# Fitting a nanobody to SSU72

A cysteine sits among acidic and greasy side chains on one helix of SSU72, the eukaryotic RNA polymerase II subunit A C-terminal domain phosphatase that is our target. Every structure and binding effect described here is computed, and none is measured.

Target sequence: MVKFAVICASNMNRSMEAHYQLKKHGYNIQSFGTGSAVRLPGPTANQPNIYNFGTPYNKIHSDLKTQDKALYTRNGLLMMLDRNRNVKAAPQRFHDDSRPFDVIFTCEERVFDAVCEELLARAGVNSRPVHVINVDIEDNHKESVIGAKTILELARQIVASRDLERDMDFIIEDVQTRMPHRLLYTMAFY

Starting nanobody: QVQLVESGGGLVQAGGSLRLSCTASGRTSSIRIMAWFRQAPGKERDRVSAITLSSGRTWYHDSVKGRFTISRDNAKNTVYLQMNSLKPEDTAVYYCAAFVVSLTGGGGSTFYWGQGTQVTVSS

Folding the sequences together gives this model.
């Protein structure tokens, strides 16, 4: 069974929508963030809500609801956190987890680079290939839903493949021509 | 598609310094990360340091932190490894490596190696 991971900056929106969709379709999926902290919108642009990775989604939900239920209902964060806490307990940081994966999705180029850096730091331990696919997804609800459809289609074709190393180029090309997202791809070892 | 040429190796006394260079040619726009590895006689190739070309973010193996510095000159397609406070256990062939990406999932190698440059640290 192919082991998937999906990674964004904060493990809040883009990675969690994809995690939700892949889990719902029965795929083996984990999700992570690469940031130094979990960063969420606050009352203004210079008042963000900052949490440590590992802070339960339940706690974040309660904190934001207490802070300003109307604001965080209106901007969709409470609904996002409701989805998140039904998928897993807390946001997790990729750098803190040593589990191997067969395929890793990232949601922006900066995250793609950070994941590749971490995989290179692990190089020589497992000597196994890992496929890293970036799907450029803007960090908002509408775009996370659309982006998760592209990730789901990639996962479907990847699982259907009998020889992934042979087929990945064709899978990437097919999805690139049929779906709206710009894709980057590389193969690494760890 | 990508060629890497290392230079700057040599013989140096313990406590001394060397600066290694690695110049990339060919399809250099596809390079996202450049790294230094080393291989001592009878040992496996080991990761030393890496740099992400777009951001300048760096990584160092614990055994070299504080002594080695990786840097880049993107205009020259060159990365450097400044090695200070060298120890006999740093003796190895040092390899430059380039990690490349594809926009559309093209075939070919995703990881390229240089031919290596010898560093020998005498006690």
């Amino acid at each position: 069974m192919v082991k998937f991971a999906v990674i964004c900056a904060s493990n809040m929106n883009r990675s969690m929508e994809a995690h939700y969709q892949l889990k719902k379709h029965g795929y083996n999926i984990q999700s992570f963030g690469t940031g130094s902290a979990v960063r969420l919108p606050g009352p203004t642009a210079n008042q963000p809500n900052i949490y440590n990775f590992g802070t339960p989604y339940n706690k974040i939900h309660s904190d934001l609801k207490t802070q300003d239920k109307a604001l965080y209902t209106r901007n969709g964060l409470l609904m996002m956190l409701d989805r998140n806490r039904n998928v897993k307990a807390a946001p997790q940081r990729f750098h803190d987890d040593s589990r191997p994966f067969d395929v890793i999705f990232t949601c922006e180029e900066r995250v793609f680079d950070a994941v590749c850096e971490e995989l290179l730091a692990r190089a020589g331990v497992n000597s196994r290939p890992v496929h890293v696919i970036n799907v450029d997804i803007e960090d908002n609800h509408k775009e996370s839903v659309i982006g998760a459809k592209t990730i789901l289609e990639l996962a479907r074709q990847i699982v259907a493949s009998r020889d992934l190393e042979r087929d990945m180029d064709f899978i990437i090309e097919d999805v690139q021509t049929r779906m709206p997202h710009r894709l980057l791809y590389t193969m690494a070892f760890y | 598609q990508v060629q890497l040429v290392e230079s700057g190796g040599g013989l140096v006394q313990a406590g001394g310094s060397l600066r290694l260079s690695c110049t990339a040619s060919g399809r250099t726009s596809s390079i996202r990360i450049m790294a230094w590895f080393r291989q001592a006689p009878g040992k496996e190739r080991d990761r030393v340091s890496a740099i992400t070309l777009s951001s300048g973010r760096t990584w160092y193996h614990d055994s070299v932190k504080g002594r080695f510095t990786i840097s880049r000159d993107n205009a020259k397609n060159t990365v450097y490894l400044q090695m200070n406070s060298l120890k006999p256990e740093d003796t190895a062939v040092y390899y430059c490596a380039a990690f490349v990406v594809s926009l559309t999932g093209g075939g070919g190698s995703t990881f390229y190696w240089g031919q290596g440059t010898q560093v020998t640290v005498s006690s």

Numbering runs sequentially along each chain, without an antibody scheme. All substitutions are in the nanobody, which begins with no reliably modelled pose.

## Round 1

What does Val101Ala/Ser102Thr do in the CDR3 loop?

Prediction: The pair is expected to help greatly and becomes the best design so far. A defined pose emerges, with Ala101 against the target's Phe112 and Leu184, and Thr102 hydrogen-bonded backbone to backbone with its Tyr185. A smaller side chain may let the loop approach that strand, though this round cannot separate the substitutions.

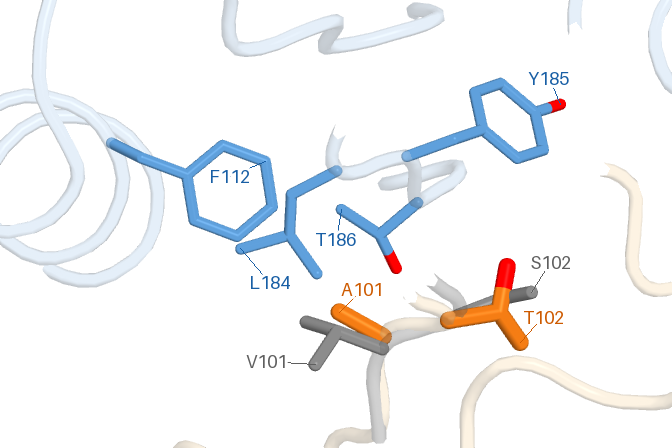
Val101Ala/Ser102Thr near target Phe112, Leu184, Tyr185 and Thr186, with old side chains gray, new ones orange and target residues blue. Dashes in these pictures mark polar contacts in a single prediction; the text goes by what most predictions agree on, which may be fewer bonds.

## Round 2

How does Thr52Trp/Phe99Met, spanning CDR2 and CDR3, fare?

Prediction: It is predicted to diminish binding sharply and is dropped. Thr52 had rested against target Asp113, and Phe99 against Cys116, Thr186 and Ala188. Now no dependable pose remains. Tryptophan's bulk or the missing phenyl ring could be responsible.

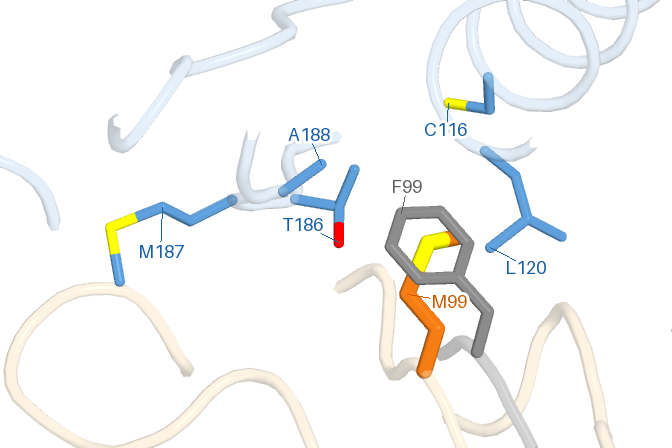
Phe99Met with target Cys116, Leu120, Thr186, Met187 and Ala188.

## Round 3

What follows from Ser54Arg in CDR2?

Prediction: It is expected to hurt badly and is discarded. Serine's hydrogen bond to target Asp113 gives way to a salt bridge with Glu109. Although the binder's Leu103 gains packing, Thr52 and Phe99 lose some, suggesting that the long arginine displaces the nanobody.

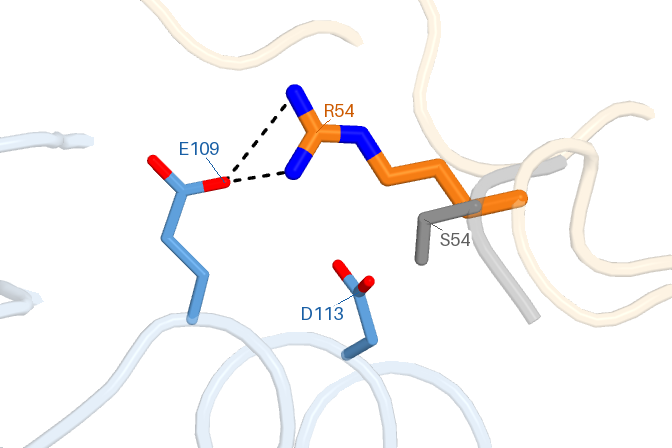
Ser54Arg with target Glu109 and Asp113.

## Round 4

What happens with Thr102Ser?

Prediction: Binding should hardly change, so Thr102 stays. The backbone bond to target Tyr185 survives, though the binder's Thr52 loses its packing on Asp113. Since this restores the original serine, Val101Ala appears to account for the first round's gain.

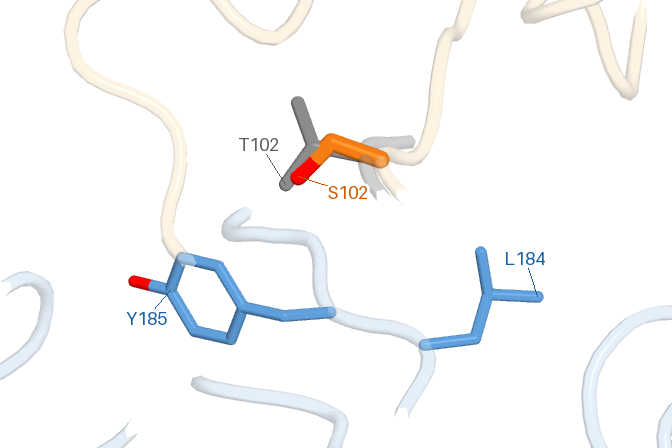
Thr102Ser with target Leu184 and Tyr185.

## Round 5

What is the effect of Phe111Glu in CDR3?

Prediction: It is predicted to boost binding and is carried forward. Phenylalanine lay against target Leu120, whereas glutamate only grazes Phe189. The binder's Phe99 also leaves Cys116, Thr186 and Ala188. These contacts do not explain the gain.

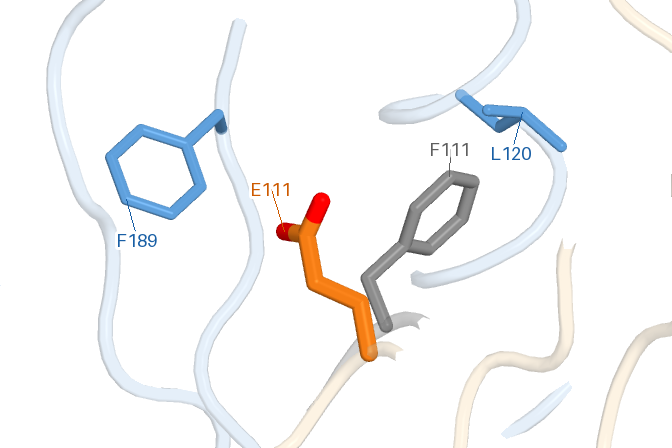
Phe111Glu with target Leu120 and Phe189.

## Round 6

Where does Phe99Tyr/Ala101Leu lead?

Prediction: The pair is expected to hurt severely and is set aside. Phe99 had been resting on target Leu120, and Ala101 on Phe112 and Leu184, but the pose becomes uncertain. Crowding at 101 would fit the earlier result with valine, although tyrosine's hydroxyl may also contribute.

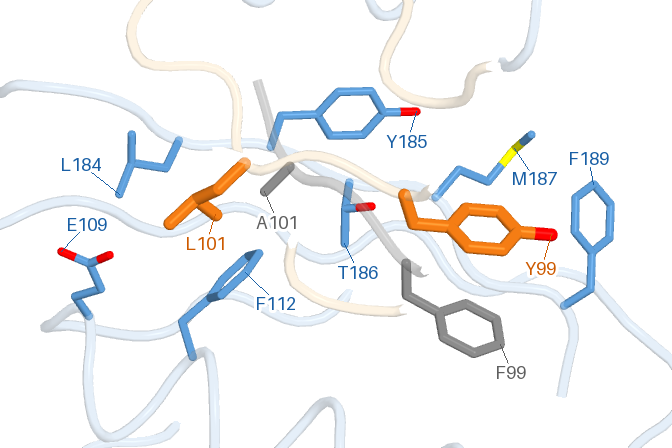
Phe99Tyr/Ala101Leu with target Glu109, Phe112, Leu184, Tyr185, Thr186, Met187 and Phe189.

## Round 7

What comes of Arg57Pro/Gly106Tyr, in CDR2 and CDR3?

Prediction: Together they are predicted to diminish binding greatly, and neither is kept. Pro57 still touches target Glu117 but cannot form arginine's salt bridge. Gly106 skimmed target Asp169, while Tyr106 leans on Tyr185. The binder's Leu103 gains packing as Ala101 loses Leu184. The missing charge is a plausible cause, but is not tested alone.

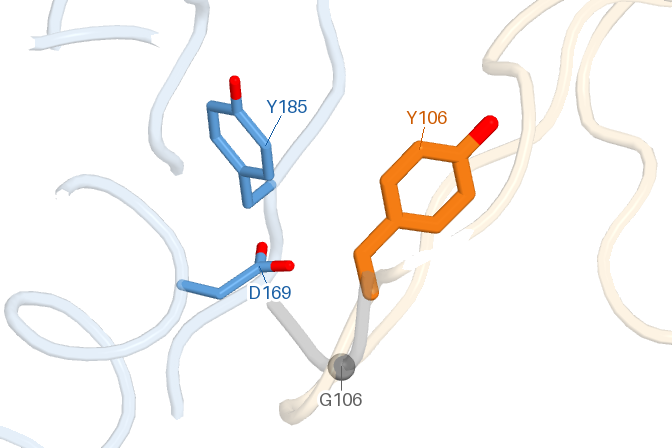
Gly106Tyr with target Asp169 and Tyr185.

## Round 8

How does Leu103Thr play out in CDR3?

Prediction: It is expected to help and joins the best design so far. Leucine only brushed the target's Gln176, Arg182, Leu183 and Leu184, whereas Thr103 hydrogen-bonds through its backbone to Gln176. Shedding a poorly buried greasy side chain may let the loop settle closer.

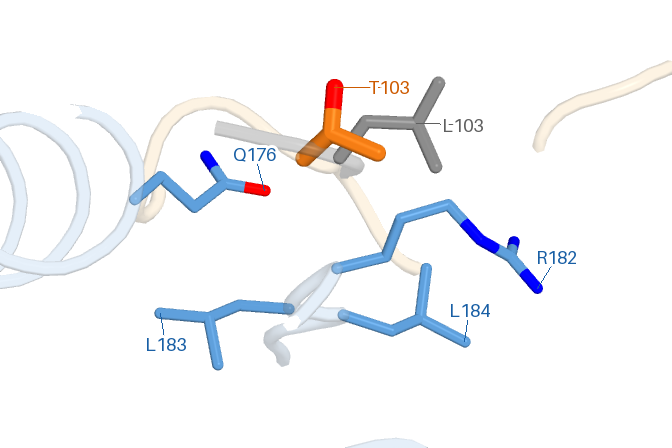
Leu103Thr with target Gln176, Arg182, Leu183 and Leu184.

## Round 9

What does Thr102Ser do with Thr103 beside it?

Prediction: Expected binding stays about level, and threonine is retained. Either residue pairs with the backbone of target Tyr185, an interaction that needs no help from threonine's methyl group.

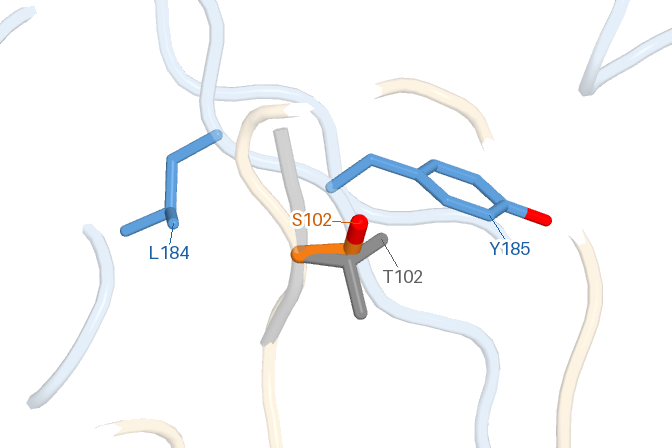
Thr102Ser beside target Leu184 and Tyr185.

## Round 10

How does the CDR3 substitution Gly107Pro fare?

Prediction: Little change in binding is expected, so it is not adopted. Glycine's backbone hydrogen-bonded to target Asp169, but proline, which has no amide hydrogen, makes no lasting contact. The binder's Thr52 also loses its hydrogen bond to Glu117. The contacts leave this tolerance unexplained.

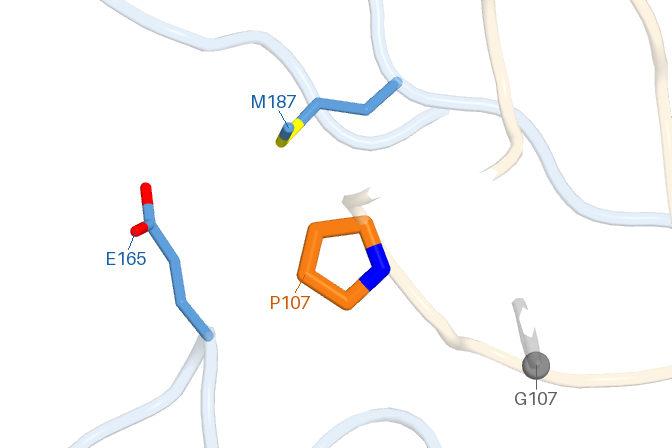
Gly107Pro with target Glu165 and Met187, the old binder overlaid on the new pose.

## Round 11

What does Ser54Arg do now that Thr103 and Glu111 are present?

Prediction: Again it is predicted to diminish binding steeply and is dropped. Arginine trades the hydrogen bond to target Asp113 for a salt bridge to Glu109. The binder's Thr52 slips off Asp113 and touches Glu117 without hydrogen-bonding. Complementary charge apparently cannot replace a close fit.

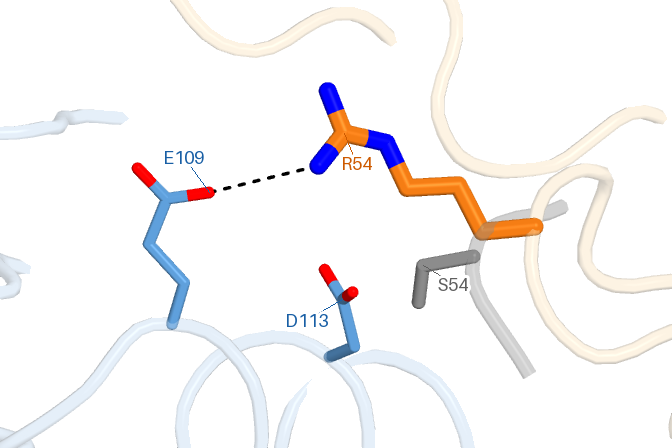
Ser54Arg beside target Glu109 and Asp113.

## Round 12

And Ser54Arg/Gly106Lys together?

Prediction: A large loss of binding is expected, and the pair is discarded. Hydrogen bonds to target Asp113 and Asp169 give way to salt bridges, from Arg54 to Glu109 and Asp113 and from Lys106 to Glu173. Ser54Arg alone is predicted to cost heavily, so lysine need not be at fault.

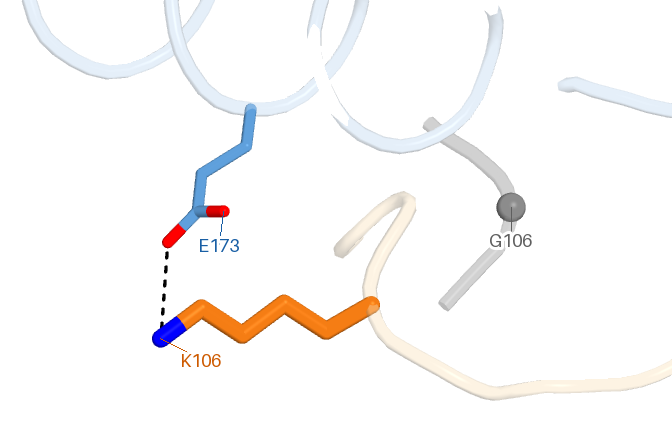
Gly106Lys with target Glu173, the old binder overlaid on the new pose.

## Round 13

What about Gly106Lys/Gly107Pro?

Prediction: The pair is expected to make little difference, and the glycines stay. Their backbone hydrogen bonds to target Asp169 fade to glancing contacts, suggesting that this part of the loop contributes little.

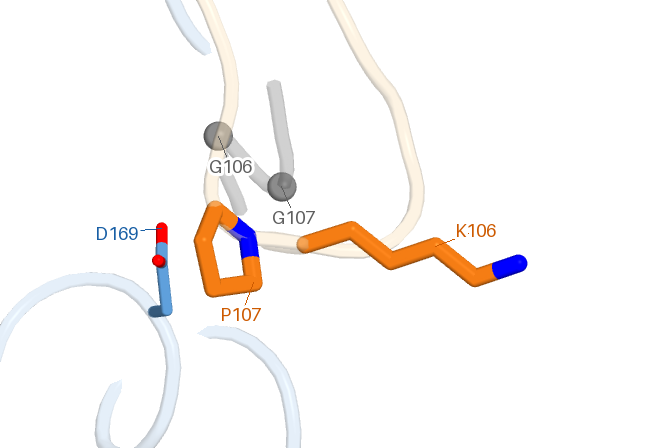
Gly106Lys/Gly107Pro with target Asp169, the old binder overlaid on the new pose.

## Round 14

What happens with Arg32Lys in CDR1?

Prediction: It is expected to hurt considerably, so arginine remains. Lysine keeps the salt bridges to target Glu109 and Asp113 and adds packing on Phe112, while the binder's Thr52 leaves Asp113. Arginine's broad, flat guanidinium group may hold a geometry that lysine cannot.

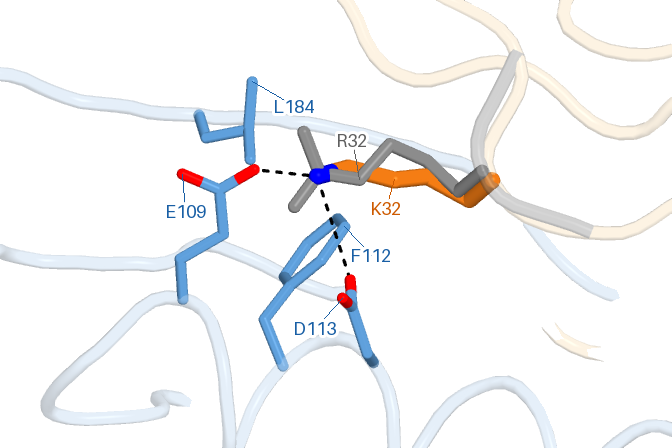
Arg32Lys with target Glu109, Phe112, Asp113 and Leu184.

## Round 15

What does Phe99Val bring?

Prediction: Binding is predicted to diminish markedly, and Phe99 stays. The ring lay on target Leu120, but valine scarcely reaches Leu120 or Thr186, and the binder's Thr110 loses its packing on Met187. Valine is probably too short to fill the space.

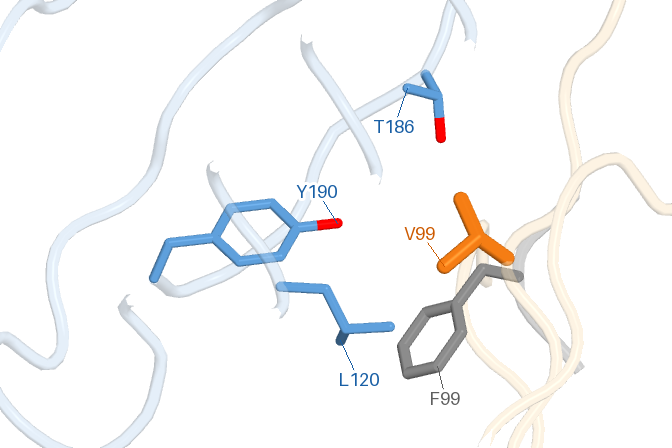
Phe99Val with target Leu120, Thr186 and Tyr190.

## Round 16

How does Thr52Val turn out?

Prediction: This is expected to hurt greatly and is not kept. Valine has nearly threonine's shape and touches target Asp113 and Glu117, but cannot hydrogen-bond to Glu117. That bond vanished harmlessly with Gly107Pro, so the cost may lie in pressing a nonpolar group against acids.

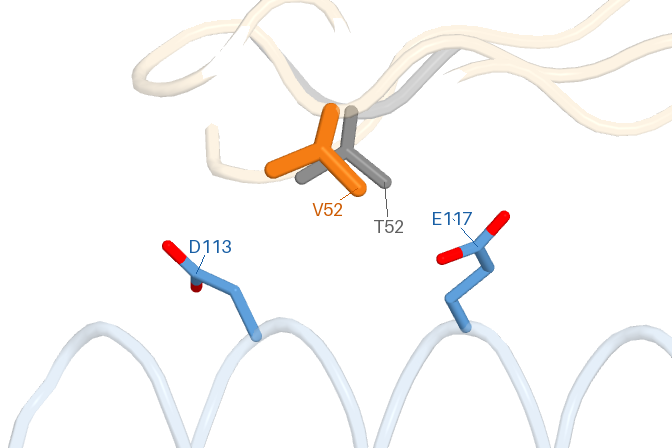
Thr52Val with target Asp113 and Glu117.

## What SSU72 asks of a binder

The best design overall carries Val101Ala/Ser102Thr/Leu103Thr/Phe111Glu. It has a confidently modelled interface and is predicted to bind far better than the starting nanobody.

Final sequence: QVQLVESGGGLVQAGGSLRLSCTASGRTSSIRIMAWFRQAPGKERDRVSAITLSSGRTWYHDSVKGRFTISRDNAKNTVYLQMNSLKPEDTAVYYCAAFVATTTGGGGSTEYWGQGTQVTVSS

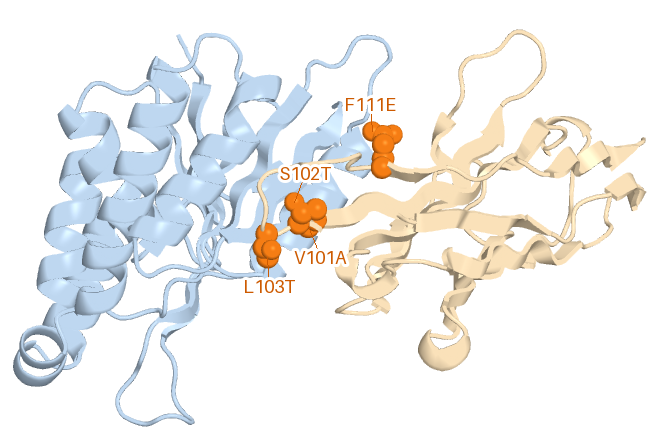
The final complex, with the target pale blue, the binder pale orange and side chains that differ from the start as orange spheres.

Along the target's acidic helix, the predictions favor arginine at binder position 32, facing Glu109 and Asp113, with small hydroxyl-bearing Thr52 and Ser54 beside Asp113. The binder's Arg57 pairs with Glu117, though its role is never isolated. Its Ile33, Arg47 and Trp59 also touch the helix but are untested.

In CDR3, they favor phenylalanine at 99 against target Leu120 and a small alanine at 101 against Phe112 and Leu184. Serine or threonine serves at 102, where the backbone pairs with target Tyr185. Threonine is preferred to leucine at 103, and glutamate to phenylalanine at 111, while 106 and 107 tolerate some change.

The predictions argue against arginine at 54, lysine at 32, valine at 52 or 99, and probably anything bulky at 101. On this surface they reward close fit more than added salt bridges.